The target is a peptidase A2 domain-containing protein from a Chloroflexota bacterium; the sequence used may be just one of its domains.

Target sequence: MYRFDNVSKPPAPYLAVVVRHPHTRAEIRIAAKLDTGAAKSVIPSSVVATLNLETMGSLSARGFNQAIDTYPVYYVELEVADLKLPMLPVIALPRQDMLLGRDILNYFIITLDGKAGAFEMHDP

The starting design is a 66-residue minibinder: MRRRYGRRDLERLRRRFPYFPPIRVRPDERVDVYVYEFESGGYRWYPIEVYVDGRLVDAFLPREPR

Co-folded model of the target and the binder:
């Protein structure tokens, strides 16, 4: 059972996760927000610097602006709820927290209870 | 272990990995798909990297029970 984070207005479903370098094993514990609107999960660019992650390449995607946007991609190990993802490709953006997109969320059964400000998340 | 697949394998890969994304490829473009395999935490994991003309266009991490 997790609680919504009241620092966000309105409150949002956040949890602590561990992001780990797949080779050096350096790690950091950060807040991550559930984001069903994202296809790909996003780590803060500061995490790349802190963990000294090495890019595996860049993803290209077409935006509505008719330009192809390119995003750096990294492999990480991620501990989230009751699941450890050993070689997860994530993109990096200048954000303060991690976004958990459908590439992660689809492993879980998730129950959001906005009235209680609580959620459940588990991989049966 | 890494296996390399080409454009002719895309339909088979989509059947094998249900969340394999649609990839728009022009007739003159080369497709390379790298599929890795390893075991961790009671699962078999398949990191997949998709390239078109040498540029990464997608990457994702399917799993199966071991």
């Amino acid at each position: 059972m997790y609680r919504f984070d009241n620092v966000s207005k309105p409150p949002a479903p956040y949890l602590a996760v561990v992001v780990r370098h797949p080779h050096t094993r350096a790690e950091i514990r950060i807040a991550a927000k559930l984001d069903t609107g994202a296809a790909k999960s996003v780590i803060p660019s500061s995490v790349v610097a802190t963990l000294n992650l090495e890019t595996m390449g860049s993803l290209s995607a077409r935006g509505f602006n008719q330009a192809i946007d390119t995003y750096p991609v990294y492999y990480v190990e991620l501990e989230v709820a009751d699941l450890k993802l050993p070689m997860l490709p994530v993109i990096a953006l200048p954000r303060q927290d991690m976004l958990l997109g459908r590439d992660i969320l689809n492993y879980f059964i998730i129950t959001l209870d906005g009235k209680a400000g609580a959620f459940e998340m588990h991989d049966p | 272990m890494r296996r390399r697949y080409g454009r002719r394998d895309l339909e088979r890969l989509r059947r094998r990995f249900p969340y394999f994304p649609p990839i728009r490829v022009r007739p003159d473009e080369r497709v390379d798909v790298y599929v890795y395999e390893f075991e961790s935490g009671g699962y078999r994991w398949y990191p997949i990297e998709v390239y078109v003309d040498g540029r990464l266009v997608d990457a994702f991490l399917p799993r199966e029970p071991r």

The site centres on a largely hydrophobic stretch of target strand and loop, L83 to P89, together with helical Y107. It also includes the target's M56 to L59 strand, Y75, and the charged K40, E77 and D123. All structures and outcomes here are computational predictions, and none comes from an assay.

Each trial mutates the incumbent, the best design so far, and is compared with it. Mutations always refer to the binder.

## Trial 1: Position 45

What does W45M do in the binder's third strand?

Result: The modelled interface deteriorates sharply. W45 rests against target L85, P86 and Y107, whereas the methionine variant cannot be placed with confidence. A slim, flexible chain probably cannot replace the broad ring on this hydrophobic surface.

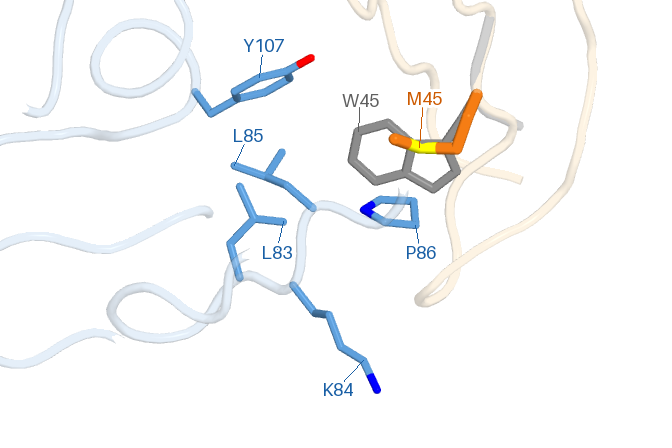
W45M laid onto the earlier pose near target L85, P86 and Y107, with the old side chain gray, the new one orange and target residues blue. Only one of the repeated predictions is pictured each time, with dashes for its possible hydrogen bonds; the text follows the consensus of the predictions, so the two can differ.

## Trial 2: Position 38

How does F38M, in the second strand, fare?

Result: Computed binding goes up, and M38 is carried forward. Both side chains touch target P86 and M87, so flexible methionine may simply fit them better. Elsewhere, binder Y43 reaches target L83, and binder L56 trades target V73 for M56.

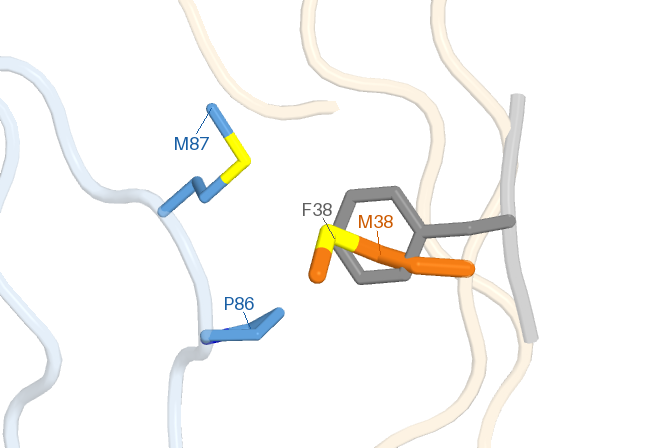
F38M beside target P86 and M87.

## Trial 3: Position 40

What follows from S40H, also in the second strand?

Result: Computed binding holds about level, so the incumbent stays. Serine touches target P86 and hydrogen-bonds to the K84 backbone. Histidine gives up that bond but lies against target K84, L85 and P86, while binder Y43 leaves target L83. Gains and losses may cancel.

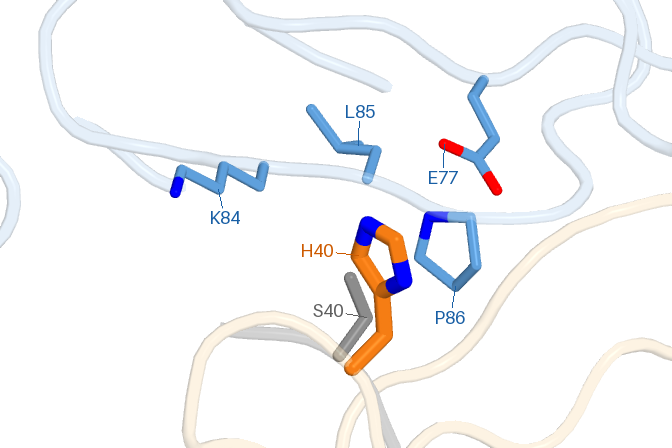
S40H with target E77, K84, L85 and P86.

## Trial 4: Positions 45, 49, 56 and 61

What happens with W45F, E49F, L56A and L61I together?

Result: Computed binding falls steeply, and no reliable pose emerges. Phenylalanine cannot make binder E49's hydrogen bond to target Y75. In the fourth strand, alanine shortens the side chain covering target M56, G57 and L59, and isoleucine reshapes the one against L85, M87 and L88. With the W45 ring also smaller, the blame cannot be assigned.

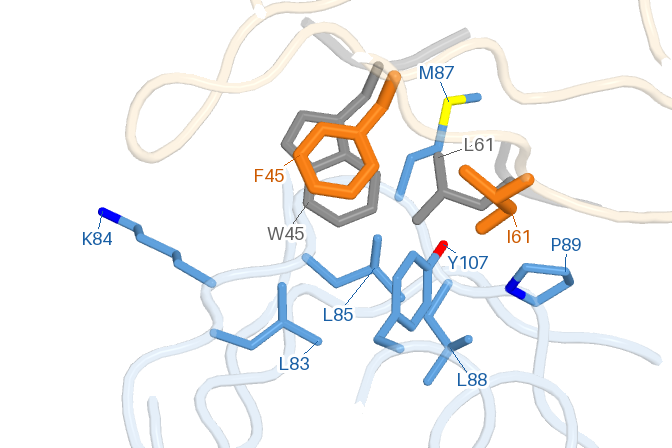
L61I and W45F near target L85, M87, L88 and Y107.

## Trial 5: Positions 19, 36, 40 and 61

How do Y19R, Y36F, S40N and L61Q affect the design?

Result: The modelled interface deteriorates greatly, leaving the binder's placement uncertain. Binder Y19 and Y36 only graze target N106 and Y75, respectively, and S40 has a modest contact area. Polar glutamine in place of leucine against target L85, M87 and L88 is a plausible cause, though it is not isolated.

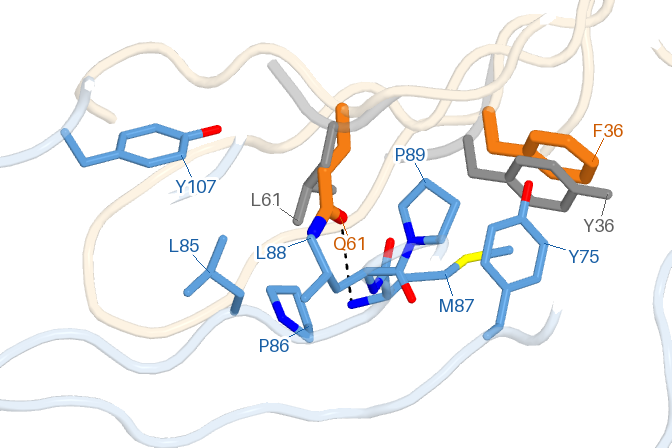
L61Q and Y36F near target Y75, L85, M87 and L88.

## Trial 6: Position 56

What is the effect of L56R in the fourth strand?

Result: Computed binding drops a long way. Leucine lies on target M56, G57 and L59. Arginine keeps the last two and adds hydrogen bonds to target Y75 and the backbone of M56, S58 and S60. However, binder S40 loses its bond to target K84, and binder R26 and R55 approach the like-charged target R62. These shifts, and the cost of stripping water from arginine, may outweigh the new bonds.

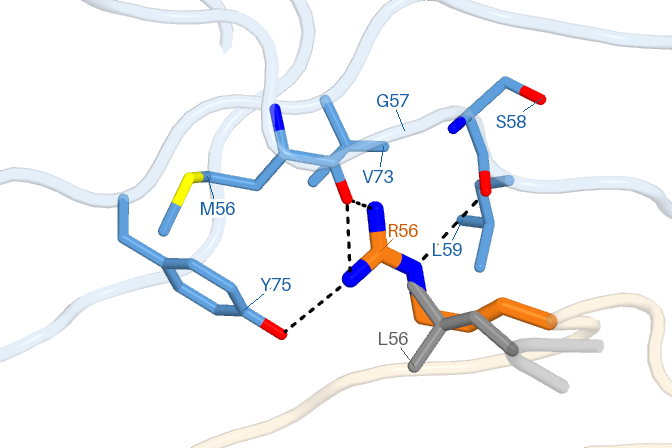
L56R beside target M56 to L59 and Y75.

## Trial 7: Positions 22 and 60

What comes of pairing P22D with F60L?

Result: The modelled interface is essentially unchanged, and neither mutation is kept. Binder loop position 22 has no lasting contact before or after, and either side chain at 60 only brushes target K40 and P89.

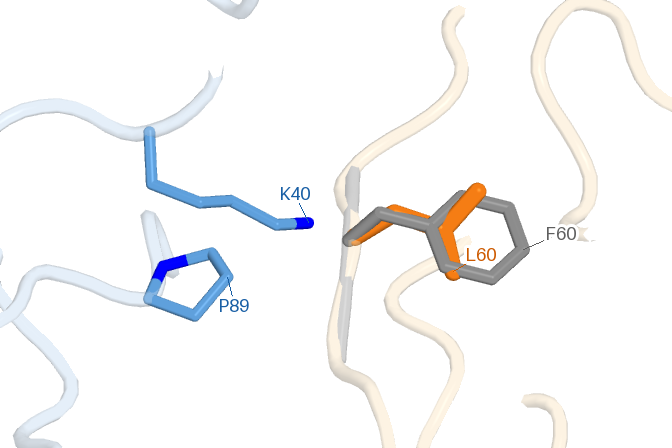
F60L near target K40 and P89.

## Trial 8: Positions 14, 23, 59 and 61

How does the design respond to R14D, I23F, A59E and L61Y?

Result: Computed binding goes far down, with no trustworthy pose. Binder R14, in the helix, and I23, in a loop, make no persistent contact. Binder A59 sits against target P89 and bonds through its backbone to K40. Glutamate there, or tyrosine in L61's hydrophobic site, could crowd the interface.

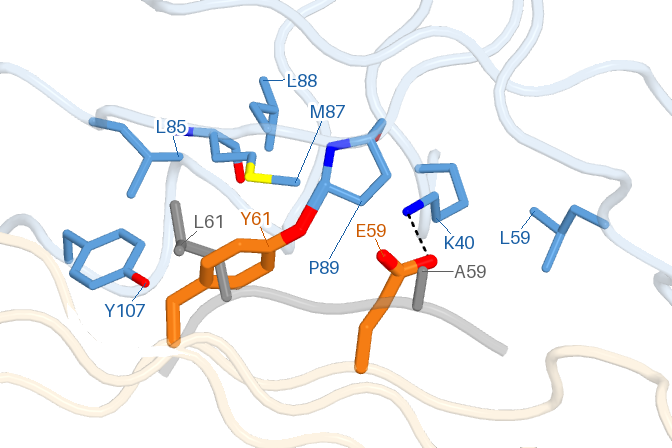
L61Y and A59E near target K40, L85, L88 and P89.

## Trial 9: Positions 19, 43, 49 and 61

What do Y19H, Y43E, E49W and L61R bring?

Result: A large deterioration of the modelled interface follows, and the pose is unresolved. Charged residues replace binder Y43, on target L83, and binder L61, on another hydrophobic surface. Bulky tryptophan replaces the glutamate bonded to target Y75. Any of these could be costly.

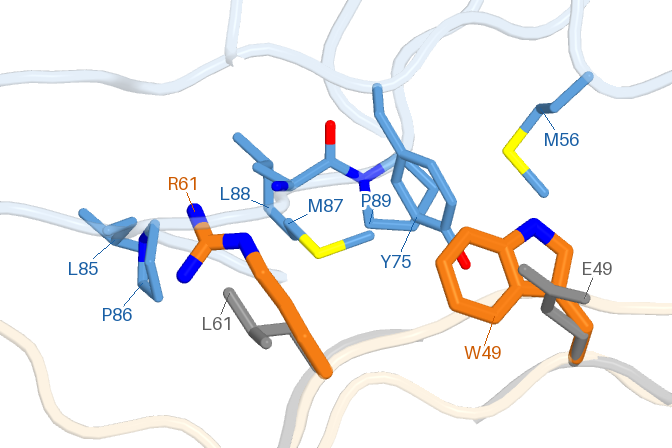
L61R and E49W laid onto the earlier pose near target M56, Y75, L85 and L88.

## Trial 10: Positions 40 and 62

Where do S40Y and P62V take the design?

Result: The modelled interface improves, and both mutations join the incumbent. Tyrosine exchanges serine's bond to the target K84 backbone for one to E77, and rests on E77, K84 and P86. The binder loses its contacts with target L83, and its W45 leaves target Y107. Position 62 only skims target Y107 either way, so tyrosine's reach is the likelier explanation, although neither mutation is tested alone.

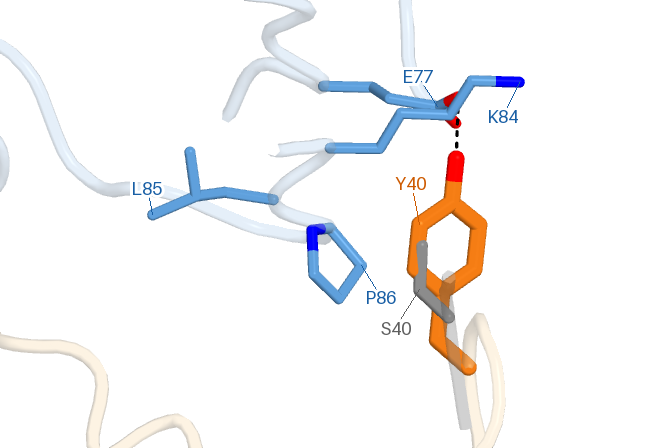
S40Y with target E77, K84, L85 and P86.

## Trial 11: Positions 19, 56, 62 and 63

What happens under Y19V, L56Y, V62F and R63P?

Result: Computed binding declines heavily, and the complex has no dependable pose. Proline cannot reproduce binder R63's salt bridge to target D123 and may distort the strand beside target Y107. Tyrosine also adds bulk where leucine meets target G57 and L59. Their effects cannot be separated from the two peripheral mutations.

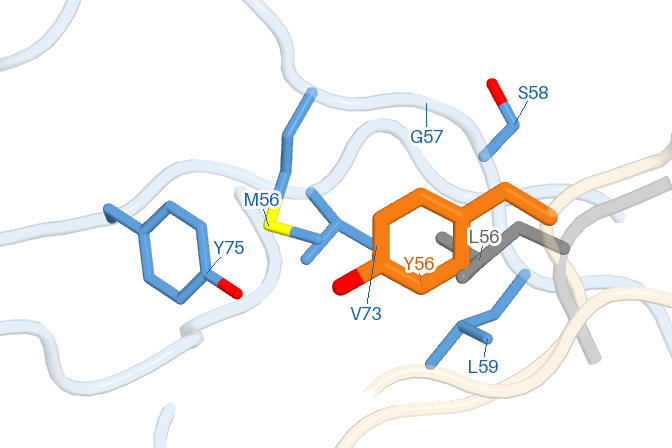
L56Y laid onto the earlier pose beside target M56 to L59.

## Trial 12: Positions 19, 23, 25 and 60

What is the outcome of Y19D, I23V, V25A and F60L?

Result: Computed binding rises, and all four are carried forward. None of the three new loop residues holds a steady contact, and L60 grazes target K40 and P89 just as phenylalanine does. The contacts do not explain the gain.

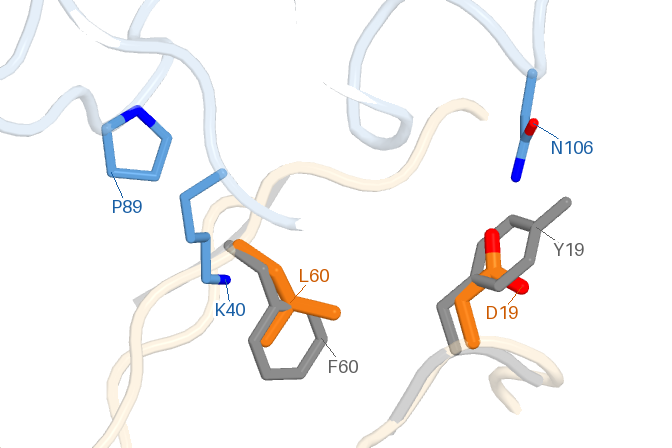
F60L and Y19D with target K40, P89 and N106.

## Trial 13: Positions 45 and 60

How do W45L and L60Y compare with the incumbent?

Result: The modelled interface deteriorates substantially. Leucine at 45 keeps target P86 but loses L85, and binder Y40 parts from target E77. Position 60 remains marginal. As with W45M, the missing ring is a reasonable suspect.

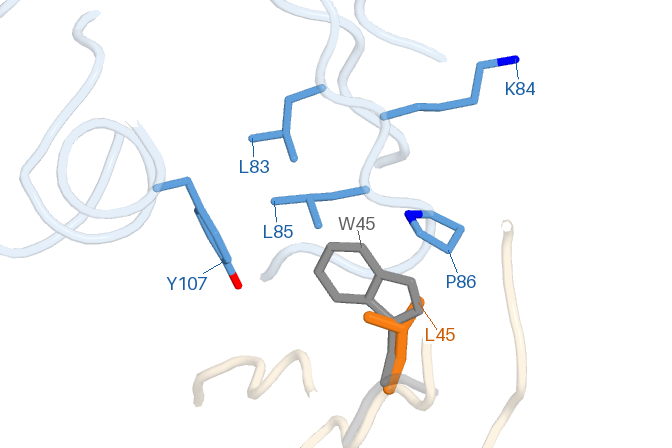
W45L near target L85, P86 and Y107.

## Trial 14: Positions 38 and 40

What do M38F and Y40H do together?

Result: Computed binding goes down. Phenylalanine still touches target P86 and M87, but histidine retains only P86, giving up tyrosine's bond to E77 and its contacts with K84 and L85. Binder R63 also loses a backbone bond to target Y107. Both mutations may contribute, since trial 2 already favors methionine at 38.

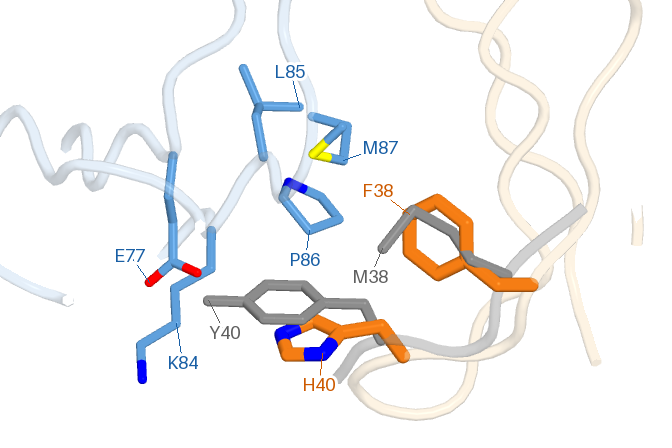
Y40H and M38F with target E77 and K84 to M87.

## Trial 15: Positions 40, 45, 58 and 59

What follows from Y40W, W45S, D58M and A59I?

Result: Computed binding plunges, and no pose is convincing. Tryptophan lacks the hydroxyl that reaches target E77, serine offers little cover for target L85 and P86, and methionine cannot form the salt bridge to target K40. Isoleucine adds bulk beside target P89. No single cause is isolated.

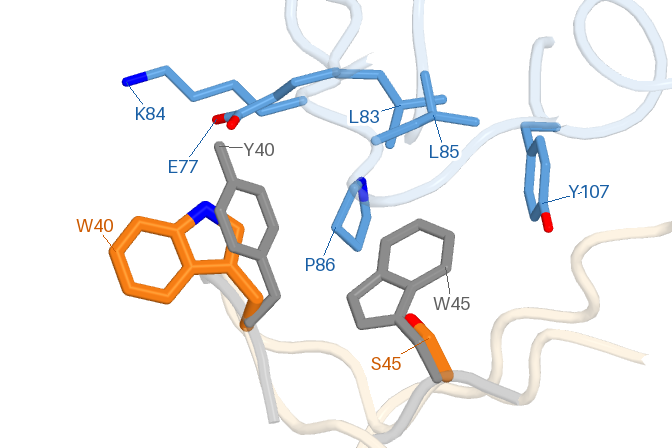
Y40W and W45S laid onto the earlier pose near target E77, L85 and P86.

## Trial 16: Positions 3, 40, 60 and 62

How does the combination R3F, Y40S, L60F and V62P perform?

Result: The modelled interface suffers a major deterioration, even though binder W45 regains target L83 and Y107. Serine at 40 touches only target P86, dropping E77, K84 and L85. The other three positions have little or no contact, which points toward the loss of tyrosine without proving it responsible.

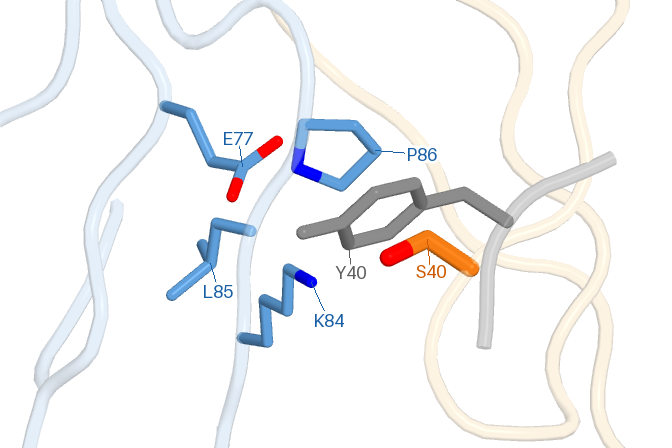
Y40S with target E77, K84, L85 and P86.

## Trial 17: Position 61

What does L61A do on its own?

Result: Down goes computed binding, by a wide margin. Alanine preserves the backbone hydrogen bond to target Y107 but loses leucine's contacts with L85, P86 and L88. This single mutation suggests that filling the hydrophobic site matters and that the backbone bond is not enough.

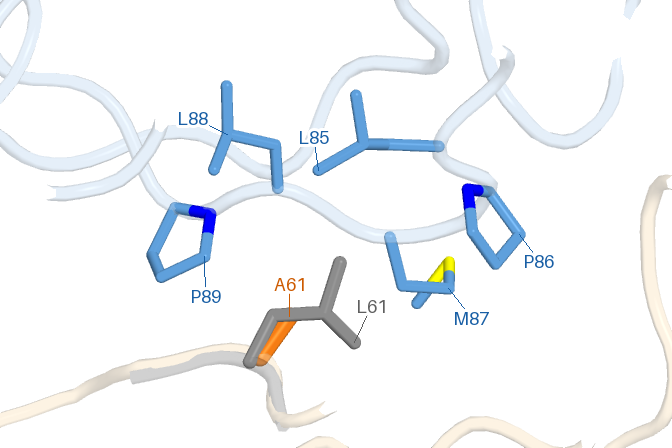
L61A near target L85, P86 and L88.

## Trial 18: Positions 47 and 61

What is the effect of P47L with L61M?

Result: The modelled interface deteriorates severely. Leucine at 47, in the third strand, meets target Y75 and P89, where proline only grazes Y75 and M87. Methionine at 61 touches target P86 and M87 but leaves L85 and L88, and binder M38 loses target M87. Shape may matter as much as hydrophobicity at 61, though P47L could share the blame.

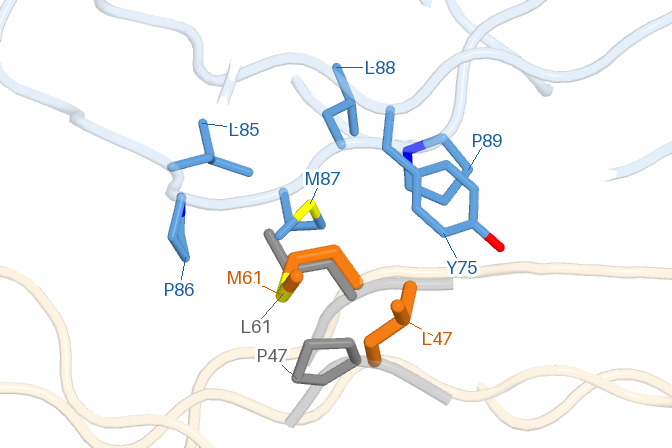
L61M and P47L with target Y75 and L85 to P89.

## Trial 19: Positions 56 and 60

How do L56V and L60E fare?

Result: Computed binding is much lower. The shorter valine keeps target G57 but no longer reaches L59. Glutamate at 60 forms no salt bridge with target K40 and still only brushes the surface. Lost reach is a plausible cause, but the added charge may also count.

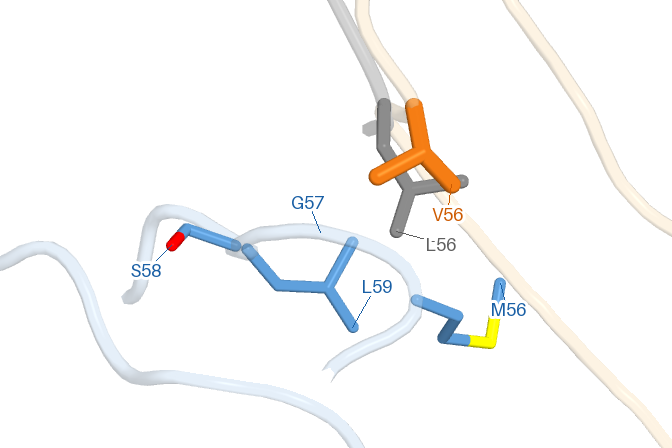
L56V beside target M56, G57, S58 and L59.

## What the target favors

The best design overall comes from trial 12 and carries Y19D, I23V, V25A, F38M, S40Y, F60L and P62V. Its computed binding is far above that of the start, and its interface is predicted with confidence.

Final sequence: MRRRYGRRDLERLRRRFPDFPPVRARPDERVDVYVYEMEYGGYRWYPIEVYVDGRLVDALLVREPR

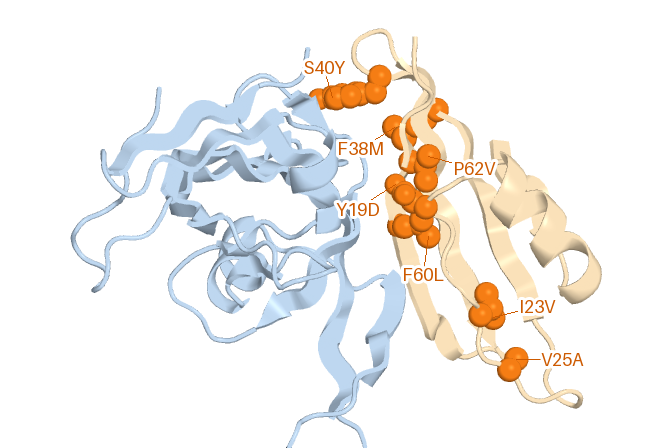
The final complex, with the target pale blue, the binder pale orange and side chains that differ from the start as orange spheres.

The predictions favor hydrophobic side chains of particular shapes on the target's L85 to L88 stretch: tryptophan at binder position 45, leucine at 61 and methionine at 38. At binder position 40 they favor tyrosine, which covers target K84 to P86 and hydrogen-bonds to E77. Leucine at binder position 56 suits target G57 and L59.

Around these, the favored design keeps binder E49 bonded to target Y75, a small A59 against target P89, and salt bridges from binder D58 to target K40 and binder R63 to target D123. These residues are only mutated in groups, so their individual worth is less certain.

The predictions argue against shrinking binder 45, 56 or 61, and against putting polar or charged residues at 56 or 61, even where new hydrogen bonds form. Binder loop positions with little target contact appear to leave more room for variation.